# Tuning an antibody against a barstar domain protein

The target is a barstar (barnase inhibitor) domain-containing protein from Rhizobiaceae: MGVGRGLWLSVTRDCRTGMTATALTIDCHAIGDMDAFWERYVQAVGPENCVHFGRNLDALWDALSGGGPGWPDVEHLVFQHSNALLEMPDGDGAFLLQRLGDMASRLVHMKLELA

The starting antibody Fv, numbered sequentially along each chain: VH: QVQLVQSGAEVQKPGASVKVSCKASGYTFTDLYINWVRQATGQGLEWMGWMNFNSGYTGYAQKFQGRVTLTRNTSISTAYMELTSLRSEDTAVYYCATVGSEYGPIGRGFDYWGQGTLVTVSS VL: DIQLTQSPSSLSASVGDSVTITCRASQGIRNYLAWYQQRPGKVPEVLIYAASNLQSGVPSRFSGSGSGTDFTLTISSLQPEDVATYYCQKITNIPHTFGQGTRLEIK

Structure prediction before any mutation:
Amino acid sequence: MGVGRGLWLSVTRDCRTGMTATALTIDCHAIGDMDAFWERYVQAVGPENCVHFGRNLDALWDALSGGGPGWPDVEHLVFQHSNALLEMPDGDGAFLLQRLGDMASRLVHMKLELA
Amino acid sequence: QVQLVQSGAEVQKPGASVKVSCKASGYTFTDLYINWVRQATGQGLEWMGWMNFNSGYTGYAQKFQGRVTLTRNTSISTAYMELTSLRSEDTAVYYCATVGSEYGPIGRGFDYWGQGTLVTVSS
Amino acid sequence: DIQLTQSPSSLSASVGDSVTITCRASQGIRNYLAWYQQRPGKVPEVLIYAASNLQSGVPSRFSGSGSGTDFTLTISSLQPEDVATYYCQKITNIPHTFGQGTRLEIK
Repeated sequence: MGVGRGLWLSVTRDCRTGMTATALTIDCHAIGDMDAFWERYVQAVGPENCVHFGRNLDALWDALSGGGPGWPDVEHLVFQHSNALLEMPDGDGAFLLQRLGDMASRLVHMKLELA
Repeated sequence: QVQLVQSGAEVQKPGASVKVSCKASGYTFTDLYINWVRQATGQGLEWMGWMNFNSGYTGYAQKFQGRVTLTRNTSISTAYMELTSLRSEDTAVYYCATVGSEYGPIGRGFDYWGQGTLVTVSS
Repeated sequence: DIQLTQSPSSLSASVGDSVTITCRASQGIRNYLAWYQQRPGKVPEVLIYAASNLQSGVPSRFSGSGSGTDFTLTISSLQPEDVATYYCQKITNIPHTFGQGTRLEIK
């Protein structure tokens, strides 16, 4: 189905069992502030899918849970090396990780992973 | 149980605007997406847009972008749909609808529907 | 935007028959599709969610199948109360588009 979005996209689509697994992995190394985080997200999902995406956590939640702008069209979204986000100043990274963890616990149609 | 109660029927002239209300009750979910759907007499269902009732964040079908505005007043649990520059082909029943699942709307369909509001546009 | 096309647009069948309605998406939508019944004069009601899951309170004679682009609603052993228009709906990224509908009548 879909391939080639963002810096790295898993190509492990499997239709053999009637299930399609699509993963998107976002590497969190060297993300120094929230603007860089949103840019990495937008590039991974595809800028064409992020027209009108609000670049904030409410907008991310509406994208993942409701199909709003920024919707990644994957079954598995992985923030890899996510502890690197803690390098952000002023506690922004810790807050971001907490909010992403809360989202991960609430989503049922897809998996959000902090790795 | 979620219940959606809509405002009464409207008659409007071409070029006017209409604002339909949708009062939600029985709601216990942290996120409630209010969808607006219309149906002209003898025609199919047409999705117009949605709003996350808690955040106020909205999305619209391209056909209605620029003519439809979705708003809410959280203190009275009411969502609103305003449609401007009305034409005769906007004559339809307008519904608000929502998903009744705490697990989110994706793939689930709208479990709860308002009773509908007939908007008639005639000269 | 992803379009949904239902087939047939209308059909007529007898009580006790089995009928099949299809919905085709212009692009893959996984299993994120719902089926609705709208009886004359009534609001739409969900029959099937996530392509194949029966909504609570819906008779087991209704079933759904499919994924990707091709979806099917089957009504076995038709009853007089099944006279309605049936809609599929995509619930992925917005717009949450409906199919054009299939009108079912009983002979």

All structures and outcomes here are computed predictions, untested by experiment.

## Round 1: heavy-chain Tyr33 to Arg, light-chain Ile94 to Arg

Heavy-chain Tyr33 hydrogen-bonds to target Asp62 and Ser65 and rests against Gly66, while light-chain Ile94 bonds backbone to backbone with target Gly67. Are two arginines likely to reinforce the interaction?

No, it is likely to be severely undermined. No reliable complex emerges, and neither mutation can be blamed separately.

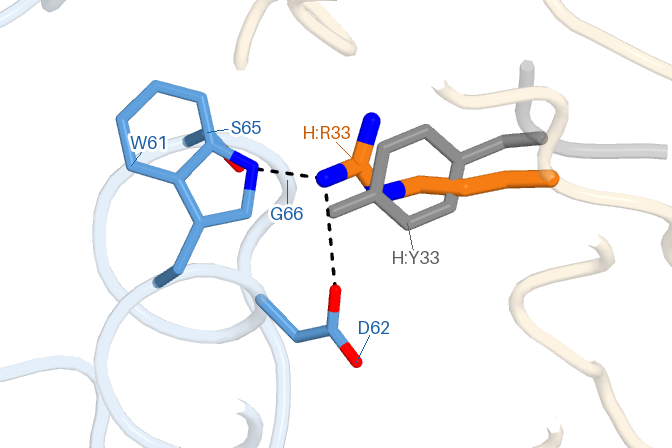
Heavy-chain Tyr33 (gray) to Arg (orange), beside target Asp62, Ser65 and Gly66 (blue). In every panel, a dashed line is a polar contact in that particular model; the text follows the consensus of the predictions, so the two can differ.

## Round 2: heavy-chain Pro105 to Lys, light-chain Thr92 to Phe

Heavy-chain Pro105 lies against target Ser65 and Gly66, and light-chain Thr92 against target Trp71. Is this variant predicted to bind less well than the running best?

Yes, far less well. Its placement is uncertain, though either larger side chain could crowd the interface.

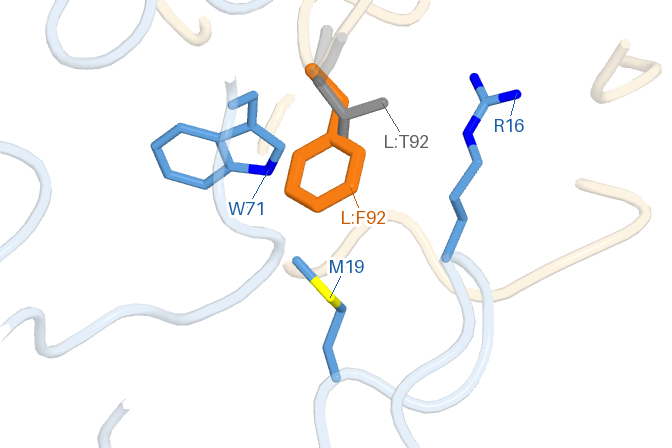
Light-chain Thr92 to Phe, with target Arg16, Met19 and Trp71.

## Round 3: light-chain Tyr32 to Pro

This tyrosine leans on target His109 and hydrogen-bonds to its backbone. Gain, loss or no change from proline?

A large predicted loss, with no dependable pose. Proline lacks both the aromatic ring and the hydroxyl, and may also distort CDR-L1.

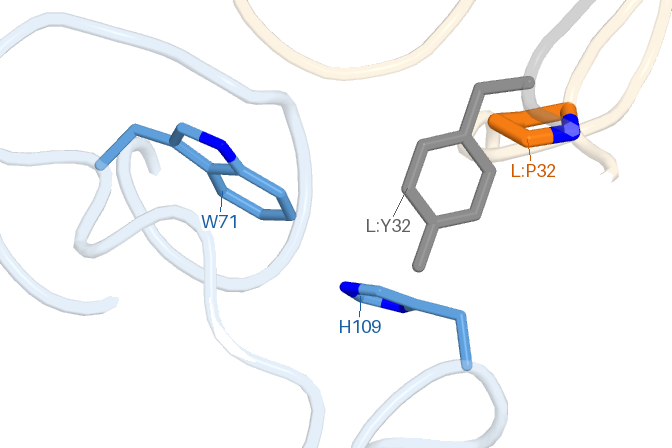
Light-chain Tyr32 to Pro, with target Trp71 and His109.

## Round 4: heavy-chain Tyr33 to Ser

The tyrosine contacts target Asp62, Ser65 and Gly66. Is serine, which also carries a hydroxyl, likely to reinforce the interaction?

No, it is likely to be greatly weakened, and the model finds no convincing arrangement. Serine is probably too short to reach the same partners or fill the ring's space.

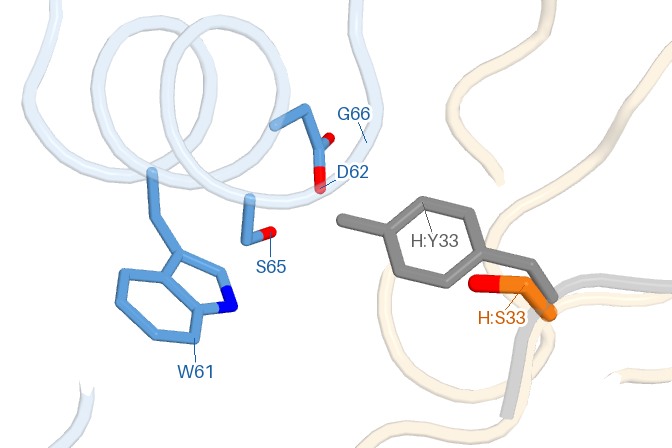
Heavy-chain Tyr33 to Ser, overlaid on the earlier pose beside target Asp62 and Ser65.

## Round 5: heavy-chain Asn52 to Arg and Ile106 to Asn

Heavy-chain Asn52 hydrogen-bonds to target Asp62, and heavy-chain Ile106 nestles against target Ser65, Gly66 and His109. Does this variant bind less well in the model?

Yes, much less well, with no trustworthy pose. Arginine may be too long for the asparagine's spot, or losing isoleucine's nonpolar surface may be costly.

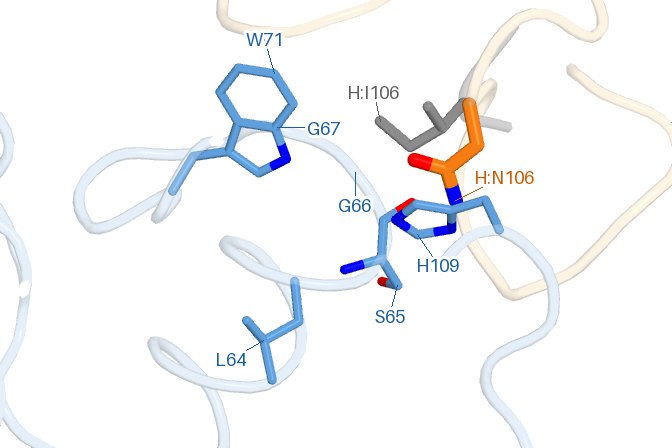
Heavy-chain Ile106 to Asn, overlaid on the earlier pose near target Ser65, Gly66 and His109.

## Round 6: heavy-chain Tyr103 to Asp and Gly104 to Tyr

In CDR-H3, Tyr103 rests on target Val108, while its neighbor Gly104 only grazes target Ser65. Gain, loss or no change from this pair?

A predicted loss. The new tyrosine meets target Val108 and His109, but the aspartate hardly reaches Val108, and heavy-chain Tyr33 loses its packing with target Gly66. A charge beside valine may be unfavorable, or the loop may need glycine's flexibility.

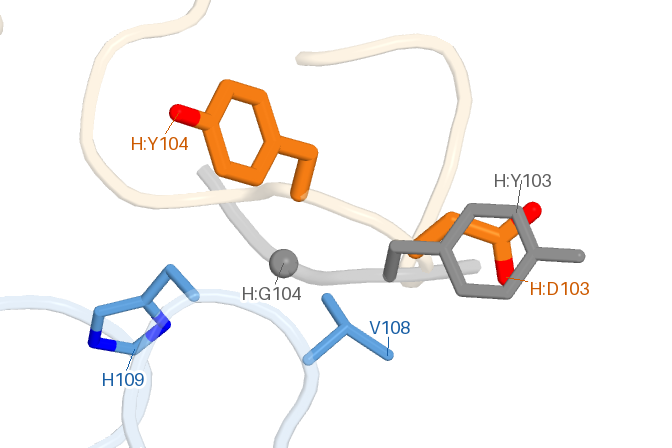
Heavy-chain Tyr103 to Asp and Gly104 to Tyr near target Val108 and His109, with the old binder overlaid on the new pose.

## Round 7: heavy-chain Ile106 to Tyr

The isoleucine sits among target Ser65, Gly66 and His109. Is an aromatic ring likely to reinforce the interaction?

No, it is likely to be badly undermined. No clear pose shows why, but the space may be too tight for tyrosine.

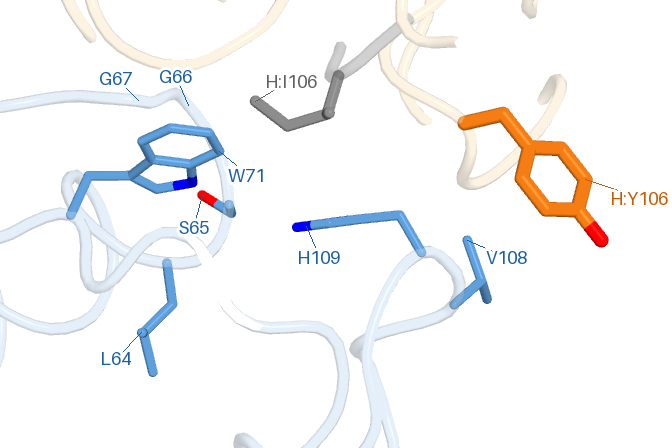
Heavy-chain Ile106 to Tyr, overlaid on the earlier pose near target Ser65, Trp71 and His109.

## Round 8: heavy-chain Asp31 to Asn

This CDR-H1 aspartate hydrogen-bonds to target Trp61 and forms a salt bridge with Arg106. Is the neutral variant predicted to bind less well than the running best, still the starting design?

No, it is predicted to bind better and becomes the running best. Asparagine gives up the salt bridge, keeps the hydrogen bond and adds packing against target Trp61. Elsewhere in the heavy chain, Trp50 bonds to target Gly66's backbone and Ser55 meets target Asp58, while Thr30 releases target Arg106. A closer fit may outweigh the lost charge pair.

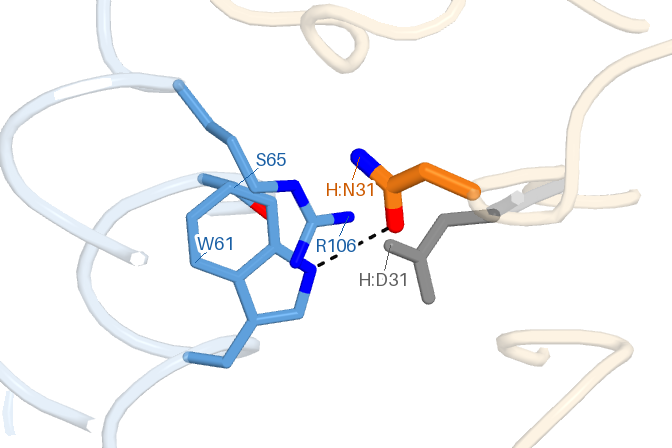
Heavy-chain Asp31 to Asn, with target Trp61, Ser65 and Arg106.

## Round 9: heavy-chain Ser55 to Asn, light-chain His96 to Phe

Heavy-chain Ser55 touches target Asp58 and hydrogen-bonds to Asp62. Light-chain His96 bonds to target Gly66's backbone. Gain, loss or no change from these mutations?

A steep predicted loss, leaving the pose unresolved. Phenylalanine cannot replace histidine's hydrogen bond, though the bulkier asparagine may also contribute.

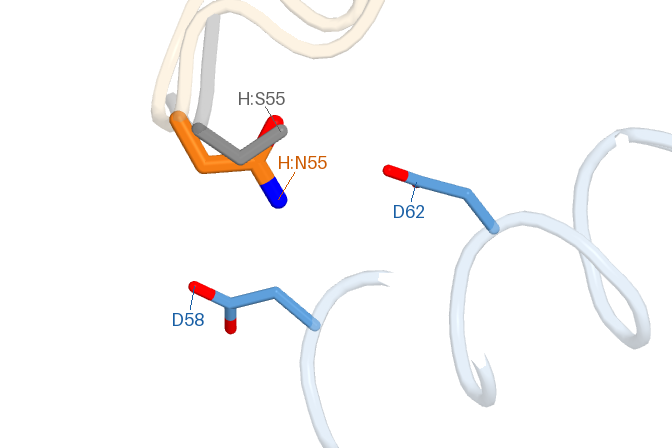
Heavy-chain Ser55 to Asn, overlaid on the earlier pose beside target Asp58 and Asp62.

## Round 10: heavy-chain Asn52 to Arg and Ile106 to Thr

The asparagine still bonds to target Asp62, and the isoleucine now touches target Trp71 as well as Ser65, Gly66 and His109. Is this variant expected to bind less well?

Yes, far less well, and it cannot be placed reliably. Threonine keeps isoleucine's branching but is smaller and polar. Arginine, shared with round 5, is also suspect, though never tested alone.

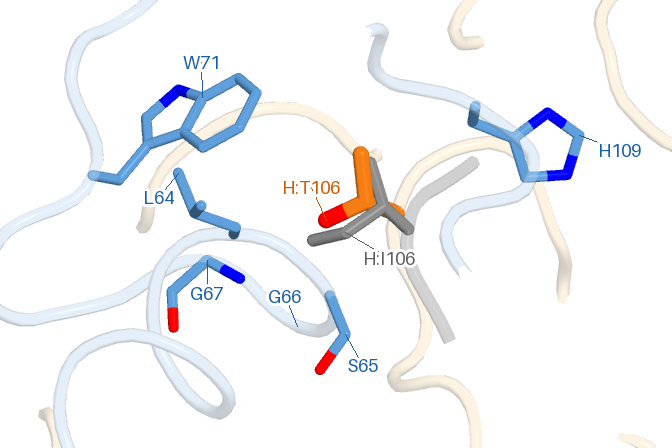
Heavy-chain Ile106 to Thr, with target Ser65, Gly66, Trp71 and His109.

## Round 11: heavy-chain Tyr57 to Leu and Pro105 to Ala

The CDR-H2 tyrosine bonds to target His52's backbone and lies against Ala59, Asp62 and Pro69. The proline touches target Gly66. Are these smaller residues likely to reinforce the interaction?

Yes, it is likely reinforced, and both join heavy-chain Asn31 in the running best. Leucine settles on target Asp58 and Ala59, and alanine bonds backbone to backbone with target Ser65. The backbones of heavy-chain Ser101 and Glu102 gain bonds to target Trp61 and Arg106 respectively, although heavy-chain Asn31 leaves that tryptophan. Replacing proline frees a backbone NH and may let CDR-H3 seat better.

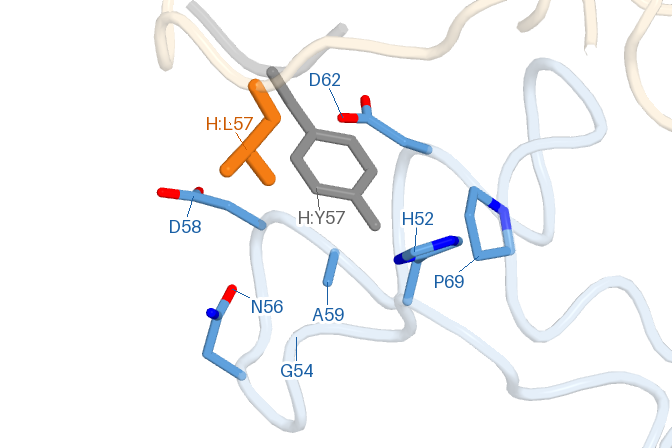
Heavy-chain Tyr57 to Leu, with target His52, Asp58, Ala59 and Asp62.

## Round 12: heavy-chain Ile106 to Phe, light-chain Arg30 to Tyr

Heavy-chain Ile106 fits against target Ser65, Gly66, Trp71 and His109. Light-chain Arg30 forms salt bridges with target Asp73 and Glu75 and hydrogen-bonds to Thr22. Gain, loss or no change from two aromatics?

A large predicted loss. Phenylalanine keeps the packing and adds target Gly67, but loses a backbone bond to Ser65. Tyrosine still contacts both acidic residues, without the salt bridges or the bond to target Thr22. Lost charge pairing, added bulk or both could be responsible.

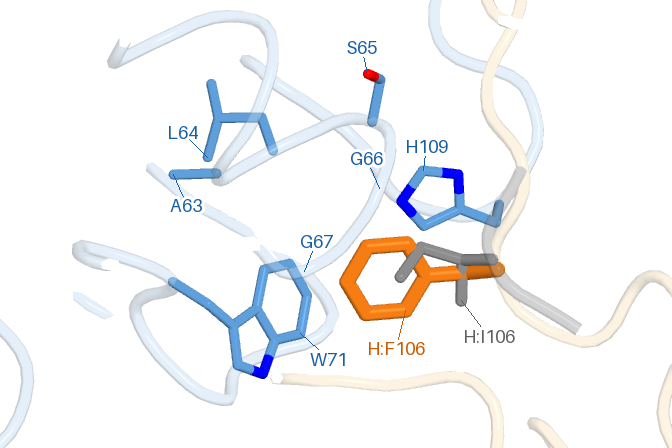
Heavy-chain Ile106 to Phe, with target Ser65, Gly67, Trp71 and His109.

## Round 13: heavy-chain Glu102 to Leu, light-chain Thr92 to Ser

Heavy-chain Glu102 bonds through its backbone to target Arg106, while light-chain Thr92 now just brushes target Gly66, Gly67 and Trp71. Is this variant predicted to bind less well?

Yes, less well. Serine packs against target Trp71, but leucine only skims Trp61 and Arg106, and the backbone bonds from heavy-chain positions 101 and 102 disappear. CDR-H3 has probably shifted.

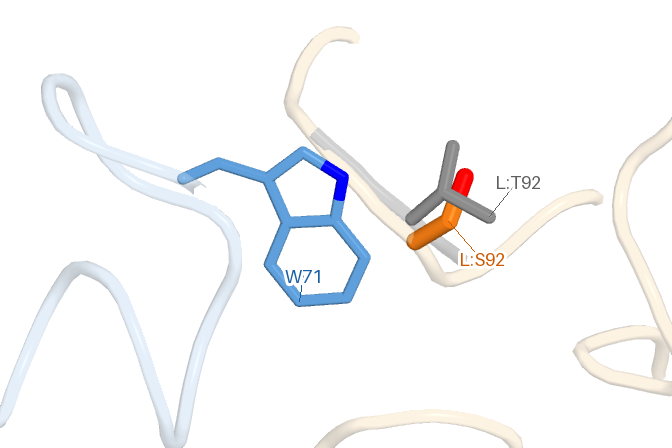
Light-chain Thr92 to Ser, beside target Trp71.

## Round 14: heavy-chain Leu57 to Ala, light-chain Ile94 to Asn

The leucine covers target Asp58 and Ala59, and the isoleucine's backbone bonds to target Gly67. Is this pair likely to reinforce the interaction?

No, it is likely to be sharply undermined, with no credible pose. Alanine may be too small, or asparagine may unsettle CDR-L3.

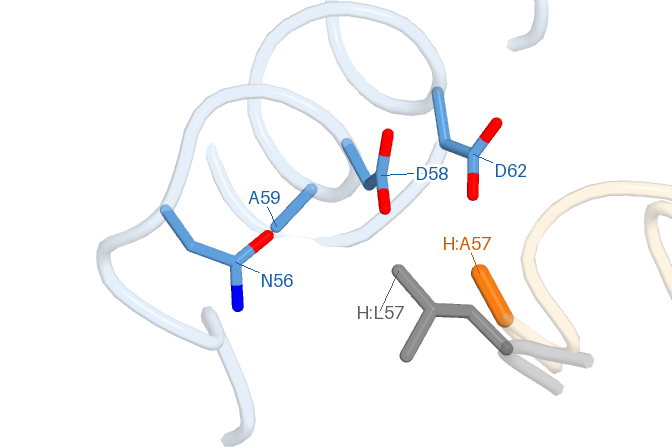
Heavy-chain Leu57 to Ala, overlaid on the earlier pose near target Asp58 and Ala59.

## Round 15: heavy-chain Leu57 to Tyr

Leucine rests on target Asp58 and Ala59. Gain, loss or no change from restoring the original tyrosine?

A predicted loss. Tyrosine keeps both contacts and adds a hydrogen bond to target Asn56, yet heavy-chain Ser101 loses its bond to target Trp61. Leucine therefore helps in its own right in this background, perhaps because its intermediate size lets the other loops settle.

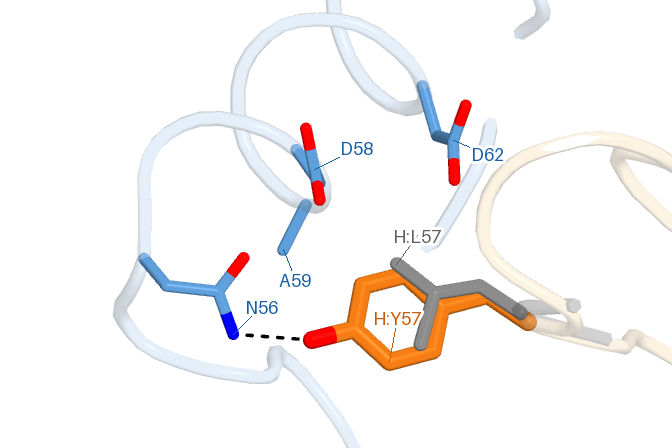
Heavy-chain Leu57 to Tyr, with target Asn56, Asp58 and Ala59.

## What this target wants

The best design comes from round 11 and is predicted to bind far better than the start. It carries heavy-chain Asp31 to Asn, Tyr57 to Leu and Pro105 to Ala: VH: QVQLVQSGAEVQKPGASVKVSCKASGYTFTNLYINWVRQATGQGLEWMGWMNFNSGLTGYAQKFQGRVTLTRNTSISTAYMELTSLRSEDTAVYYCATVGSEYGAIGRGFDYWGQGTLVTVSS VL: DIQLTQSPSSLSASVGDSVTITCRASQGIRNYLAWYQQRPGKVPEVLIYAASNLQSGVPSRFSGSGSGTDFTLTISSLQPEDVATYYCQKITNIPHTFGQGTRLEIK

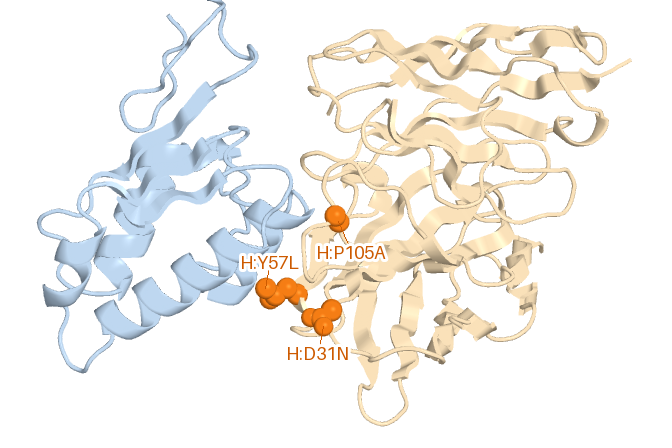
The final complex, with the target pale blue, the binder pale orange and mutated side chains as orange spheres.

Along the target's Asp58 to Gly66 stretch, the predictions favor heavy-chain Tyr33 and Asn52 as hydrogen-bond partners, with a medium-sized nonpolar leucine at 57. They also prefer neutral asparagine to aspartate at heavy-chain 31. In CDR-H3, they favor backbone hydrogen bonds from Ser101, Glu102, a small Ala105 and a branched, nonpolar Ile106, although alanine's benefit is never isolated.

On the light chain, the favored design keeps positive Arg30 beside target Asp73 and Glu75, aromatic Tyr32 on target His109, and Ile94 and His96 bonded to the target backbone at Gly67 and Gly66. Of these light-chain residues, only Tyr32 is tested alone.

The predictions argue most directly against shrinking heavy-chain Tyr33, putting proline at light-chain 32, or placing tyrosine at heavy-chain 57 or 106. Paired mutations also counsel caution about adding arginine merely because target Asp62 is nearby.